Side-chain recognition between a minibinder and a FadR family regulator

The target was a FadR family transcriptional regulator from Actinomycetes.

Target sequence: MSKGAVMNDTPLAEGADRPRLSRTHTQIVEMIGRRIVLGEYPVGSIVPREEDLVAELLVGRGVIREAIRVLASKGLLESRSKRGTQVLPSDQWHMLDPEVLSWRSTAEIDLKLLRDVADLRAMIEPAACAHAAVRAADSEVSLISALAREMKLVEGDAATFIEVDMQFHRALFAAAHNDLLMQIGAAIEVGLRLSREVTVSMGHGSRAEEHLEIANAIAARSAVQAQKAMSRLLIASQSDIESVLGRGWARDAGTPDPA

Starting minibinder: MPRPDLEALAREFERRLEANEQAHALVAAWAATGGTDDELERDLNLHMYFEIGLFLFRVSPEYGLTDAERKRFQDLLVEAAERFVRRARARQ

Predicted starting complex, target first:
Amino acid sequence: MSKGAVMNDTPLAEGADRPRLSRTHTQIVEMIGRRIVLGEYPVGSIVPREEDLVAELLVGRGVIREAIRVLASKGLLESRSKRGTQVLPSDQWHMLDPEVLSWRSTAEIDLKLLRDVADLRAMIEPAACAHAAVRAADSEVSLISALAREMKLVEGDAATFIEVDMQFHRALFAAAHNDLLMQIGAAIEVGLRLSREVTVSMGHGSRAEEHLEIANAIAARSAVQAQKAMSRLLIASQSDIESVLGRGWARDAGTPDPA
Amino acid sequence: MPRPDLEALAREFERRLEANEQAHALVAAWAATGGTDDELERDLNLHMYFEIGLFLFRVSPEYGLTDAERKRFQDLLVEAAERFVRRARARQ
């Protein structure tokens, strides 16, 4: 299941006379990073002092200092000797860092991020599919085809379908054989997962047939058909989202309950 | 396994909306235009759609909901969102 999880060997006798340090360095980076990207620490503000964070988060001062250093390396923070640690403008944040994107996507809805991901998908995914049709090894074509067929089989199980959908898109980007597209594909996946969780749960179609069309075009080695098939999937996905924009929840919310 | 109390879960969702600063900010911004700004209304509608969908996705598997129960749960969540928007707008 989780790779890279830090096994904390600290005994779990917390709650006695004094708190025990139970959180890993990675968990502290995530907690503070999420506060920054979600605006709990606004751009330009000074984050709490180390001593305050130690007391709040119940970890050693060295853990806090290292977390600050990691977050600075992601462009989120900057330490100044007399001014404390300041949250940097969002245009300096390393937005293709998967952790930064994950933090933006997990606690609150970020409509701008969702729009930015949709735009990026439209710009690059059809071309990535065209490249995959030409460049994929036969084993990669077979994997993409198998994943598309699996999506059809599992489309009634939302969680399983979404994981297979993510695997399909990862296999597609890998088959394009461009290391930069692999990195961009990872960033796209953060927003794609969120969108698919919502659209599948709200009863929109699985889009398994559209994925099969992409796989078939790649198997046929047709760059043009692969590009077109991906464009059709993106249009269908956008149509699912747009179908709810006219719901008028705000207008319907004006009806009072009877007294 | 006990069957879920879908109405209690929808009340929990509504409590989460009441604590959600982003949701309040969207309602306030939209209401400040007299409810006439189409782009703000679309943002509010999209935000609520995502809030409902994510709650459905994360909660429904825990209880093994049937299709009928999922549809009823969705309806309850929509009603909760509508109540939230009405109350938040009235505070403006």

All structures and binding outcomes described here were computed, and none was tested by experiment.

The first variant carried Gln22Phe, Glu51Tyr and Gln74Ala. In the starting binder, which served as the template, Gln22 hydrogen-bonded to the backbone of target Ile109, Glu51 lay against that same residue, and Gln74 touched target Met202. The variant ranked far lower, and no reliable complex could be modelled. Two new rings may have crowded Ile109, and phenylalanine could not supply the glutamine's hydrogen bond.

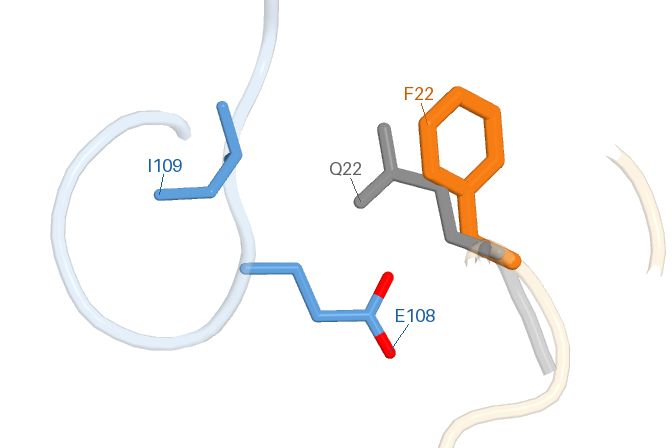
Gln22Phe is laid onto the template's pose near Glu108 and Ile109, with the old side chain gray, the new one orange and target residues blue. These views use one predicted model apiece and draw its polar contacts as dashes; the description keeps to bonds found in a majority of the models.

Leu46Val and Phe50Leu altered the binder's third helix, where Leu46 met target Leu111 and Leu245, and Phe50 sat among target Ile109, Leu114, Leu194, Ser195 and Val198. Predicted affinity fell. Val46 touched target Ile241 instead, while Leu50 no longer reached Leu194 or Ser195. The smaller side chains probably filled this largely nonpolar surface less completely.

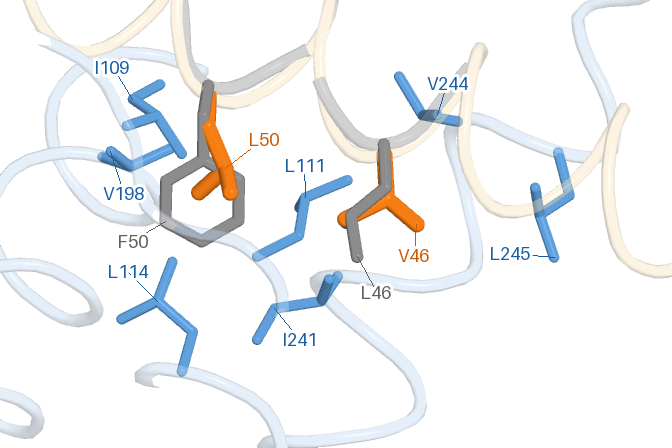
Phe50Leu and Leu46Val are shown with target Ile109, Leu111, Leu114, Val198, Ile241 and Leu245.

Phe50Tyr, Ile52Thr and Gln74Lys changed the same aromatic site, an isoleucine lying against target Met202 and Trp249, and the glutamine beside Met202. The modelled interaction got stronger, and this variant became the template. Tyr50 retained Ile109, Leu114 and Val198 as partners, and Thr52 retained only Met202. Lys74 added a hydrogen bond to the Met202 backbone, while binder Arg58 formed a salt bridge with target Glu197. These polar links may have supplied the gain.

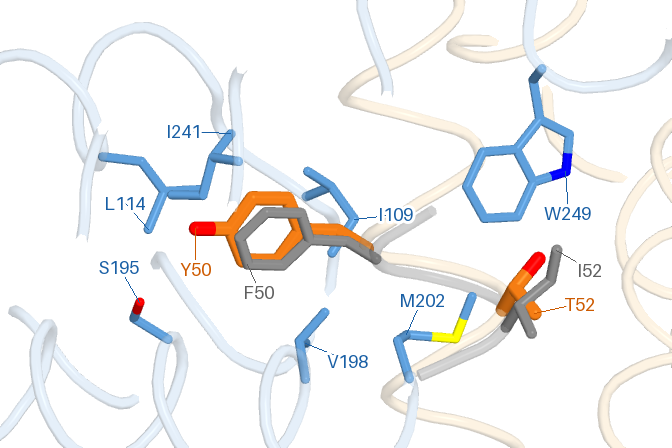
Phe50Tyr and Ile52Thr appear beside target Ile109, Leu114, Val198, Met202 and Trp249.

Glu41Thr was paired with Tyr50Ser. Glu41 had no consistent partner, whereas Tyr50 rested among target Ile109, Leu114 and Val198. The result was expected to be a much weaker binder. Thr41 reached target Ala250, but Ser50 lost Leu114, and binder Leu54 parted from Val198. Serine preserved a hydroxyl without the ring, which suggested that nonpolar bulk was what this site needed.

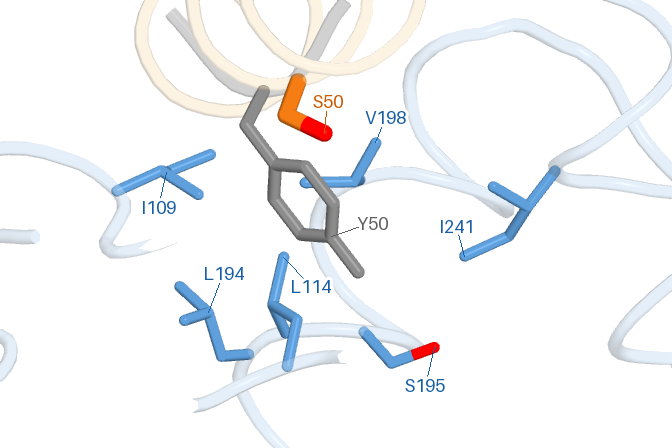
Tyr50Ser is shown among target Ile109, Leu114, Leu194 and Val198.

Tyr50Lys replaced that ring in another variant, alongside Ala81Val and Glu82Pro in the binder's fourth helix. Ala81 had touched target Trp249, and Glu82 had grazed target Ala253. The design was greatly inferior by the score and yielded no credible binding geometry. Burying a charge among nonpolar residues is costly, and proline disrupts helical hydrogen bonding, so either could have been responsible.

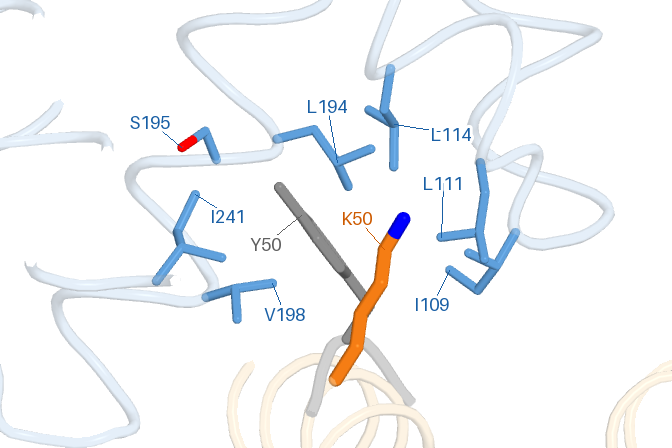
Tyr50Lys is overlaid on the template's pose near target Ile109, Leu111, Leu114 and Val198.

Phe57Arg, Val78Leu and Glu79Asp came next. Phe57 had lain against target Ile162 and Glu197, Val78 had met target Trp249, and Glu79 had made no lasting contact. The variant ranked lower. Arg57 formed a salt bridge with Glu197 but lost Ile162, Leu78 traded Trp249 for target Arg247, and Asp79 paired with that arginine. The new ion pairs, whose formation costs hydration, apparently did not repay the lost nonpolar contacts.

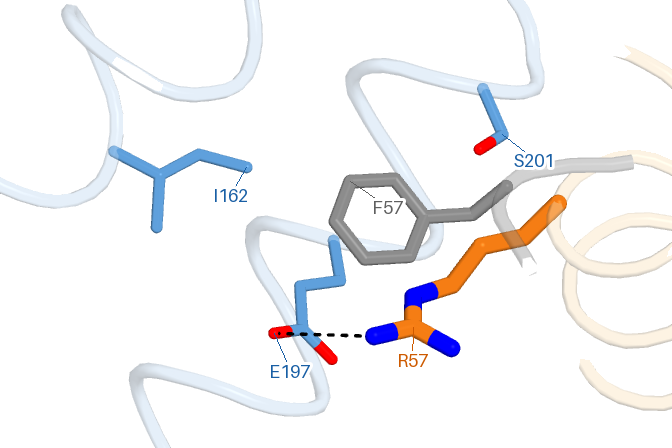
Phe57Arg is shown with target Ile162, Glu197 and Ser201.

Leu26His, Glu51Gln and Pro61Glu involved one residue in contact with target Ile109, Glu51, and two without regular partners. Predicted affinity rose, and all three mutations were carried forward. His26 reached target Leu111, Gln51 stayed against Ile109, and Glu61 met target Ala159, although it approached the like charge of target Asp157. A broader interface may have helped, as may removing a negative charge near the target's acidic Glu108–Asp110 loop.

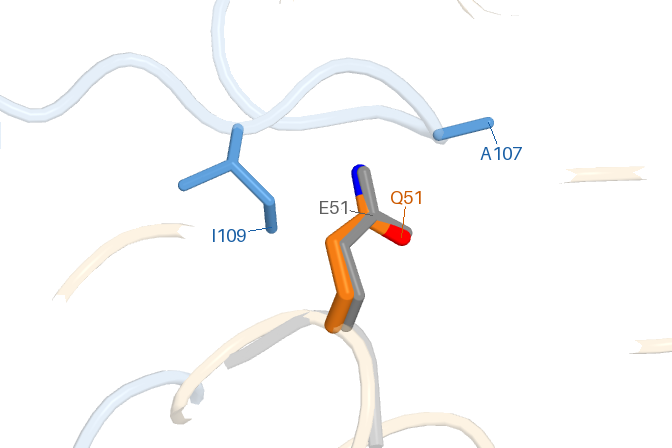
Glu51Gln appears beside target Ala107 and Ile109.

Trp30Tyr, Tyr50Phe and Glu61Val were then introduced. Trp30 had touched target Ala250, Tyr50 had occupied its nonpolar site, and Glu61 had sat by target Ala159 and Asp157. The modelled interaction was essentially unchanged, so the template was retained. Tyr30 kept Ala250, Phe50 regained target Leu194 and Ser195, and Val61 shed the unfavorable charge but only brushed Ala159. Unless opposing effects cancelled, either ring suited position 50.

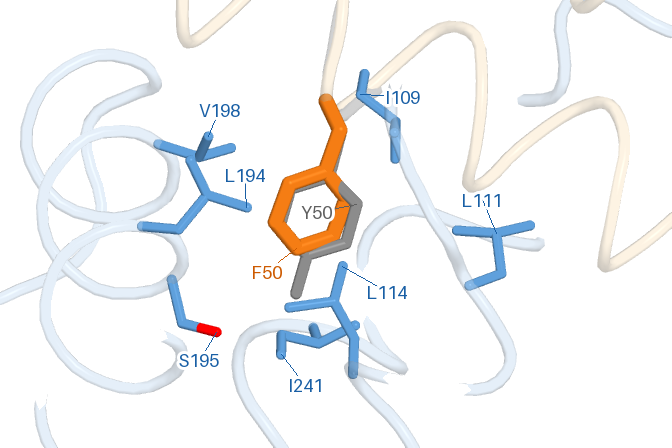
Tyr50Phe is shown among target Ile109, Leu114, Leu194, Ser195 and Val198.

Tyr49Arg and Tyr50Arg exchanged adjacent rings. Tyr49 had nestled among target Val198, Met202, His204, Val244 and Trp249, hydrogen-bonding to His204, while Tyr50 covered the Ile109 side. This variant ranked far below the template, with no dependable bound arrangement. Two positive charges were presumably a poor match for the hydrophobic center of the site.

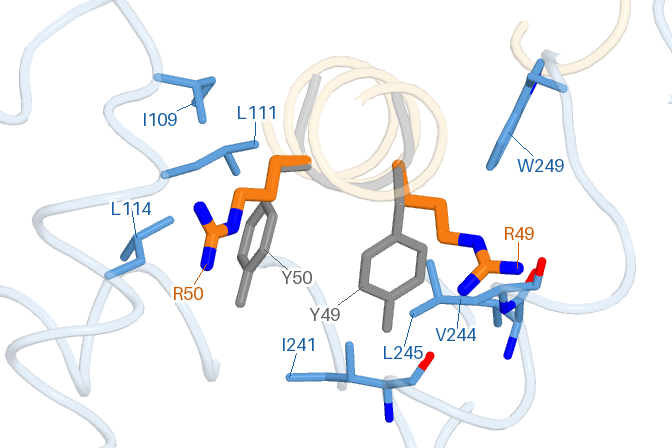
Tyr49Arg and Tyr50Arg are laid onto the template's pose near target Ile109, Leu114, Val244 and Trp249.

Another variant combined Glu41Gly, Leu46Trp and Glu61Ile. In this template Glu41 touched target Ala250 and formed a salt bridge with target Arg251, Leu46 met target Leu111 and Leu245, and Glu61 adjoined target Ala159. The modelled interaction got weaker. Trp46 added target Ile241 and Ile61 kept Ala159, but Gly41 lost the salt bridge, and binder Gln22 lost its hydrogen bond to target Ile109. Those losses, or glycine's tendency to loosen helices, may have outweighed the added contact.

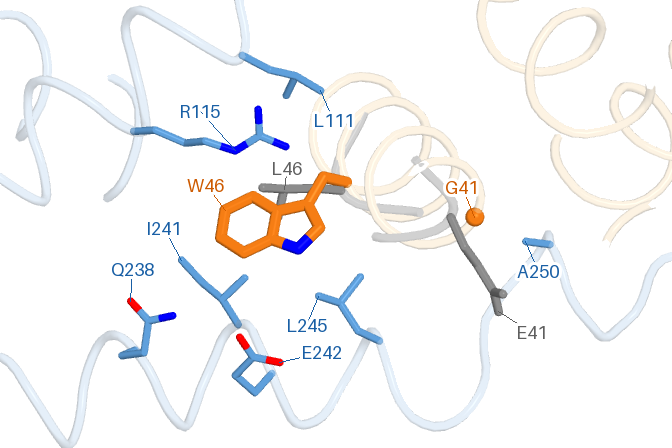
Leu46Trp and Glu41Gly are shown with target Leu111, Ile241, Leu245 and Ala250.

Asn45Val and His47Tyr replaced an asparagine that touched target Gly248 and hydrogen-bonded to the backbone of Trp249 and Ala250, and a histidine lying against target Ile109. The variant was superior by the score and became the template. Val45 settled against target Val244 and Leu245, and Tyr47 kept Ile109. Binder Tyr50 also reached target Leu111, and binder Asn20 hydrogen-bonded to target Glu108, although several contacts with Ala250 disappeared. Nonpolar contact with the target helix may have been worth more than bonds to the following loop.

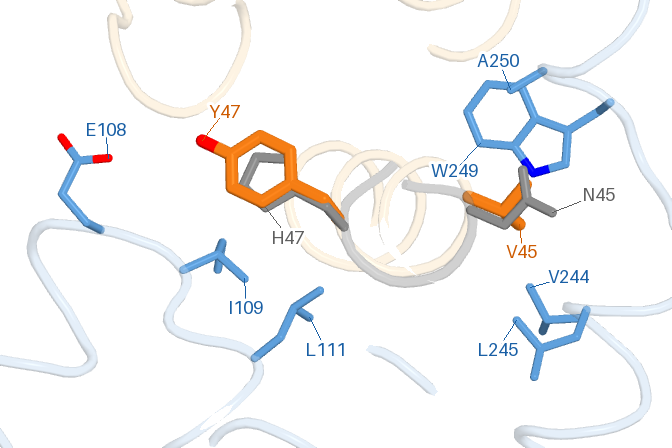
Asn45Val and His47Tyr appear with target Glu108, Ile109, Val244, Leu245 and Trp249.

Gln22Trp, Tyr49His and Val78Ile followed. Gln22 had bonded to the backbone of target Ile109, Tyr49 had met target Val198, Met202 and Val244 while bonding to His204, and Val78 had touched target Trp249. Predicted affinity declined. Trp22 spread along target Glu108 to Asp110 without the hydrogen bond, His49 lost Val198 and the His204 bond, and Ile78 only skimmed Met202 and Trp249. Histidine may have been too short to fill the tyrosine's place, although the other mutations could have contributed.

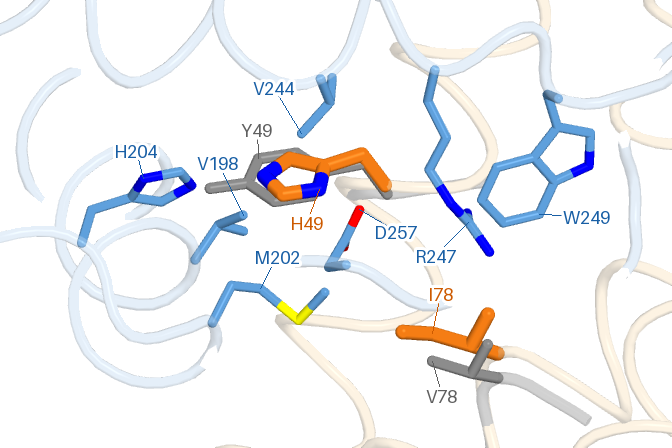
Tyr49His and Val78Ile are shown with target Val198, Met202, His204, Val244 and Trp249.

Glu41Arg, Leu46Glu and Leu54Phe altered the partner of target Arg251, the leucine against target Leu111 and Leu245, and a leucine touching target Ile109, Leu194 and Val198. Modelled binding weakened sharply, and the binder shifted position. Arg41 bonded to the backbone of target Gly246, Glu46 turned to target Arg115 and Gln238, and Phe54 lost Val198. The new polar links probably could not replace the broken Arg251 salt bridge and the nonpolar contacts of Leu46.

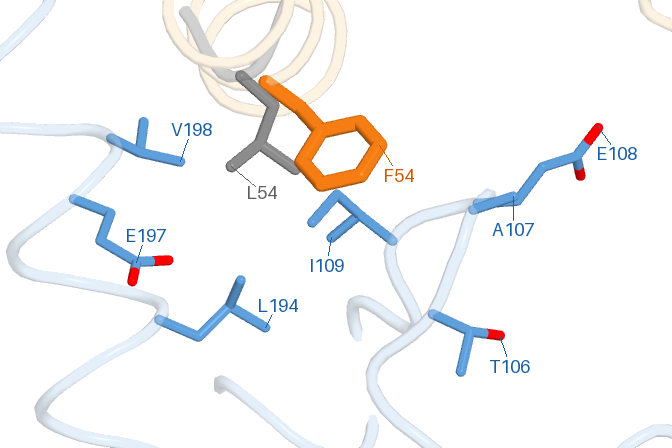
Leu54Phe is shown near target Ile109, Leu194, Glu197 and Val198.

Tyr47Ile, Tyr50Ser and Arg86Tyr were combined. Both tyrosines had touched target Ile109, Tyr50 also met Leu111, Leu114 and Val198, and Arg86 lay against target Ala253. A far weaker binder was predicted. Ile47 scarcely reached Ile109, Ser50 lost both target leucines, and Tyr86 moved to target Gly254. Serine at position 50 had now accompanied a large decline twice, with different companion mutations, strengthening the case for a ring there.

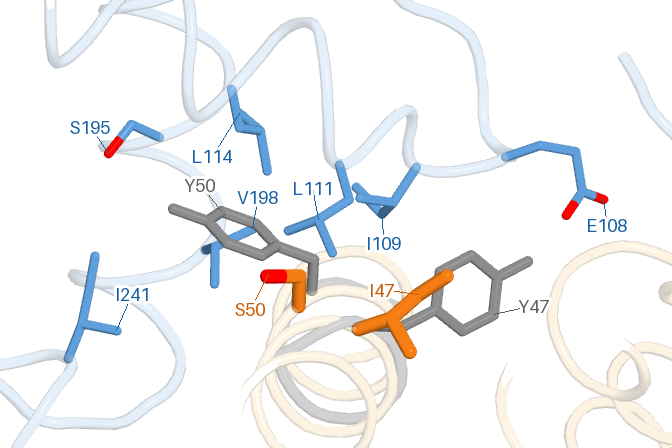
Tyr50Ser and Tyr47Ile appear with target Ile109, Leu111, Leu114 and Val198.

Leu40Glu, Met48Lys and Ala81Val changed one residue with no stable target contact and two, Met48 and Ala81, that touched target Trp249. The variant ranked higher and was adopted as the template. Glu40 remained unengaged, Lys48 and Val81 kept Trp249, and binder Thr52 joined them. Binder Lys74 bonded to the target Ala250 backbone and paired with target Asp252, while binder Leu54 lost target Ile109 and Val198. A snugger enclosure of the tryptophan was a plausible benefit, since lysine offers both an aliphatic stem and a charge compatible with an aromatic face. Val81's presence here suggested that it had not caused the earlier decline with Lys50 and Pro82.

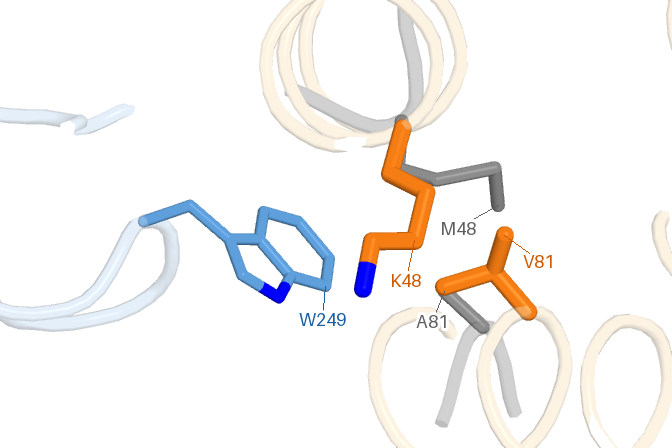
Met48Lys and Ala81Val are shown beside target Trp249.

In Arg42Val, Gln51Val and Glu61Phe, three polar residues gave way to nonpolar ones. Arg42 had formed a salt bridge with target Glu242 and touched Leu245, despite lying near positively charged Arg115. Gln51 had met target Ile109, and Glu61 target Ala159. Predicted affinity dropped steeply, and the binder sat differently on the target. Phe61 kept Ala159, but Val42 made only glancing contact with Arg115, as did Val51 with Ile109. The valines seemed too short, and losing the salt bridge may have helped dislodge the binder.

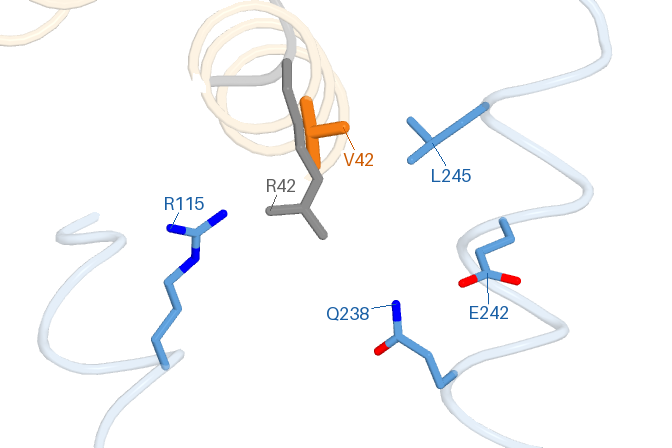
Arg42Val is shown with target Arg115, Gln238, Glu242 and Leu245.

Tyr50Glu, Leu56Met and Glu82Gln replaced the ring among target Ile109, Leu111, Leu114 and Val198, a leucine against target Ser201, and a glutamate hydrogen-bonded to target Trp249. The variant was markedly inferior by the score, and its placement on the target remained uncertain. The latter two mutations were fairly conservative, so burial of a carboxylate at position 50 was the likeliest cause.

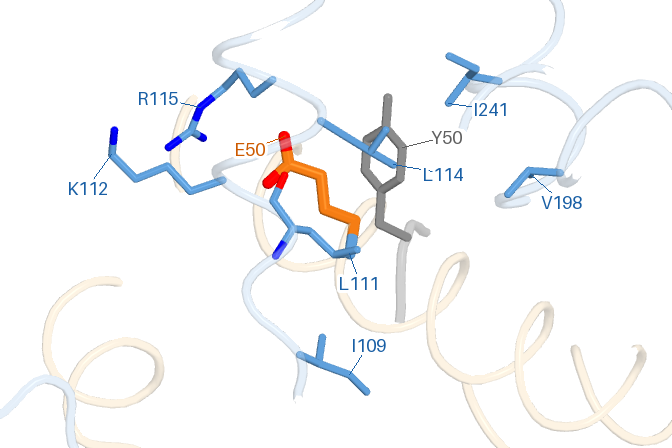
Tyr50Glu is overlaid on the template's pose near target Ile109, Leu111, Leu114 and Val198.

The best design overall was the template completed by Leu40Glu, Met48Lys and Ala81Val. It also retained Phe50Tyr, Ile52Thr, Gln74Lys, Leu26His, Glu51Gln, Pro61Glu, Asn45Val and His47Tyr. It ranked far above the starting binder, and its interface was predicted with confidence.

Final minibinder: MPRPDLEALAREFERRLEANEQAHAHVAAWAATGGTDDEEERDLVLYKYYQTGLFLFRVSEEYGLTDAERKRFKDLLVEAVERFVRRARARQ

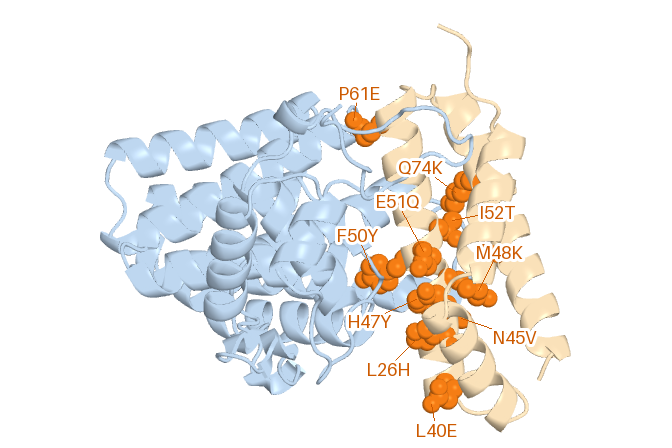
The whole final complex is shown with the target pale blue, the binder pale orange and side chains that differ from the start as orange spheres.

The predictions favored a hydrophobic center on the binder's third helix, although mutations always came in groups and individual preferences were therefore inferred. Position 50 suited tyrosine or phenylalanine against target Ile109, Leu114 and Val198. Position 49 suited tyrosine, which met target Val198, Met202 and Val244 and hydrogen-bonded to His204. Leucine at 46 and valine at 45 covered target Leu245, tyrosine at 47 and glutamine at 51 reached target Ile109, and phenylalanine at 57 met target Ile162.

Around this center, the favored design surrounded target Trp249 with Lys48, Thr52, Val78, Val81 and a hydrogen bond from Glu82. Its salt bridges lay at the rim, joining binder Arg42, Asp43 and Lys74 to target Glu242, Arg115 and Asp252, respectively. The models argued against serine or a charge at position 50, histidine or arginine at 49, large rings in place of Gln22, shortening Arg42, and trading the nonpolar contacts at 46 or 57 for ion pairs.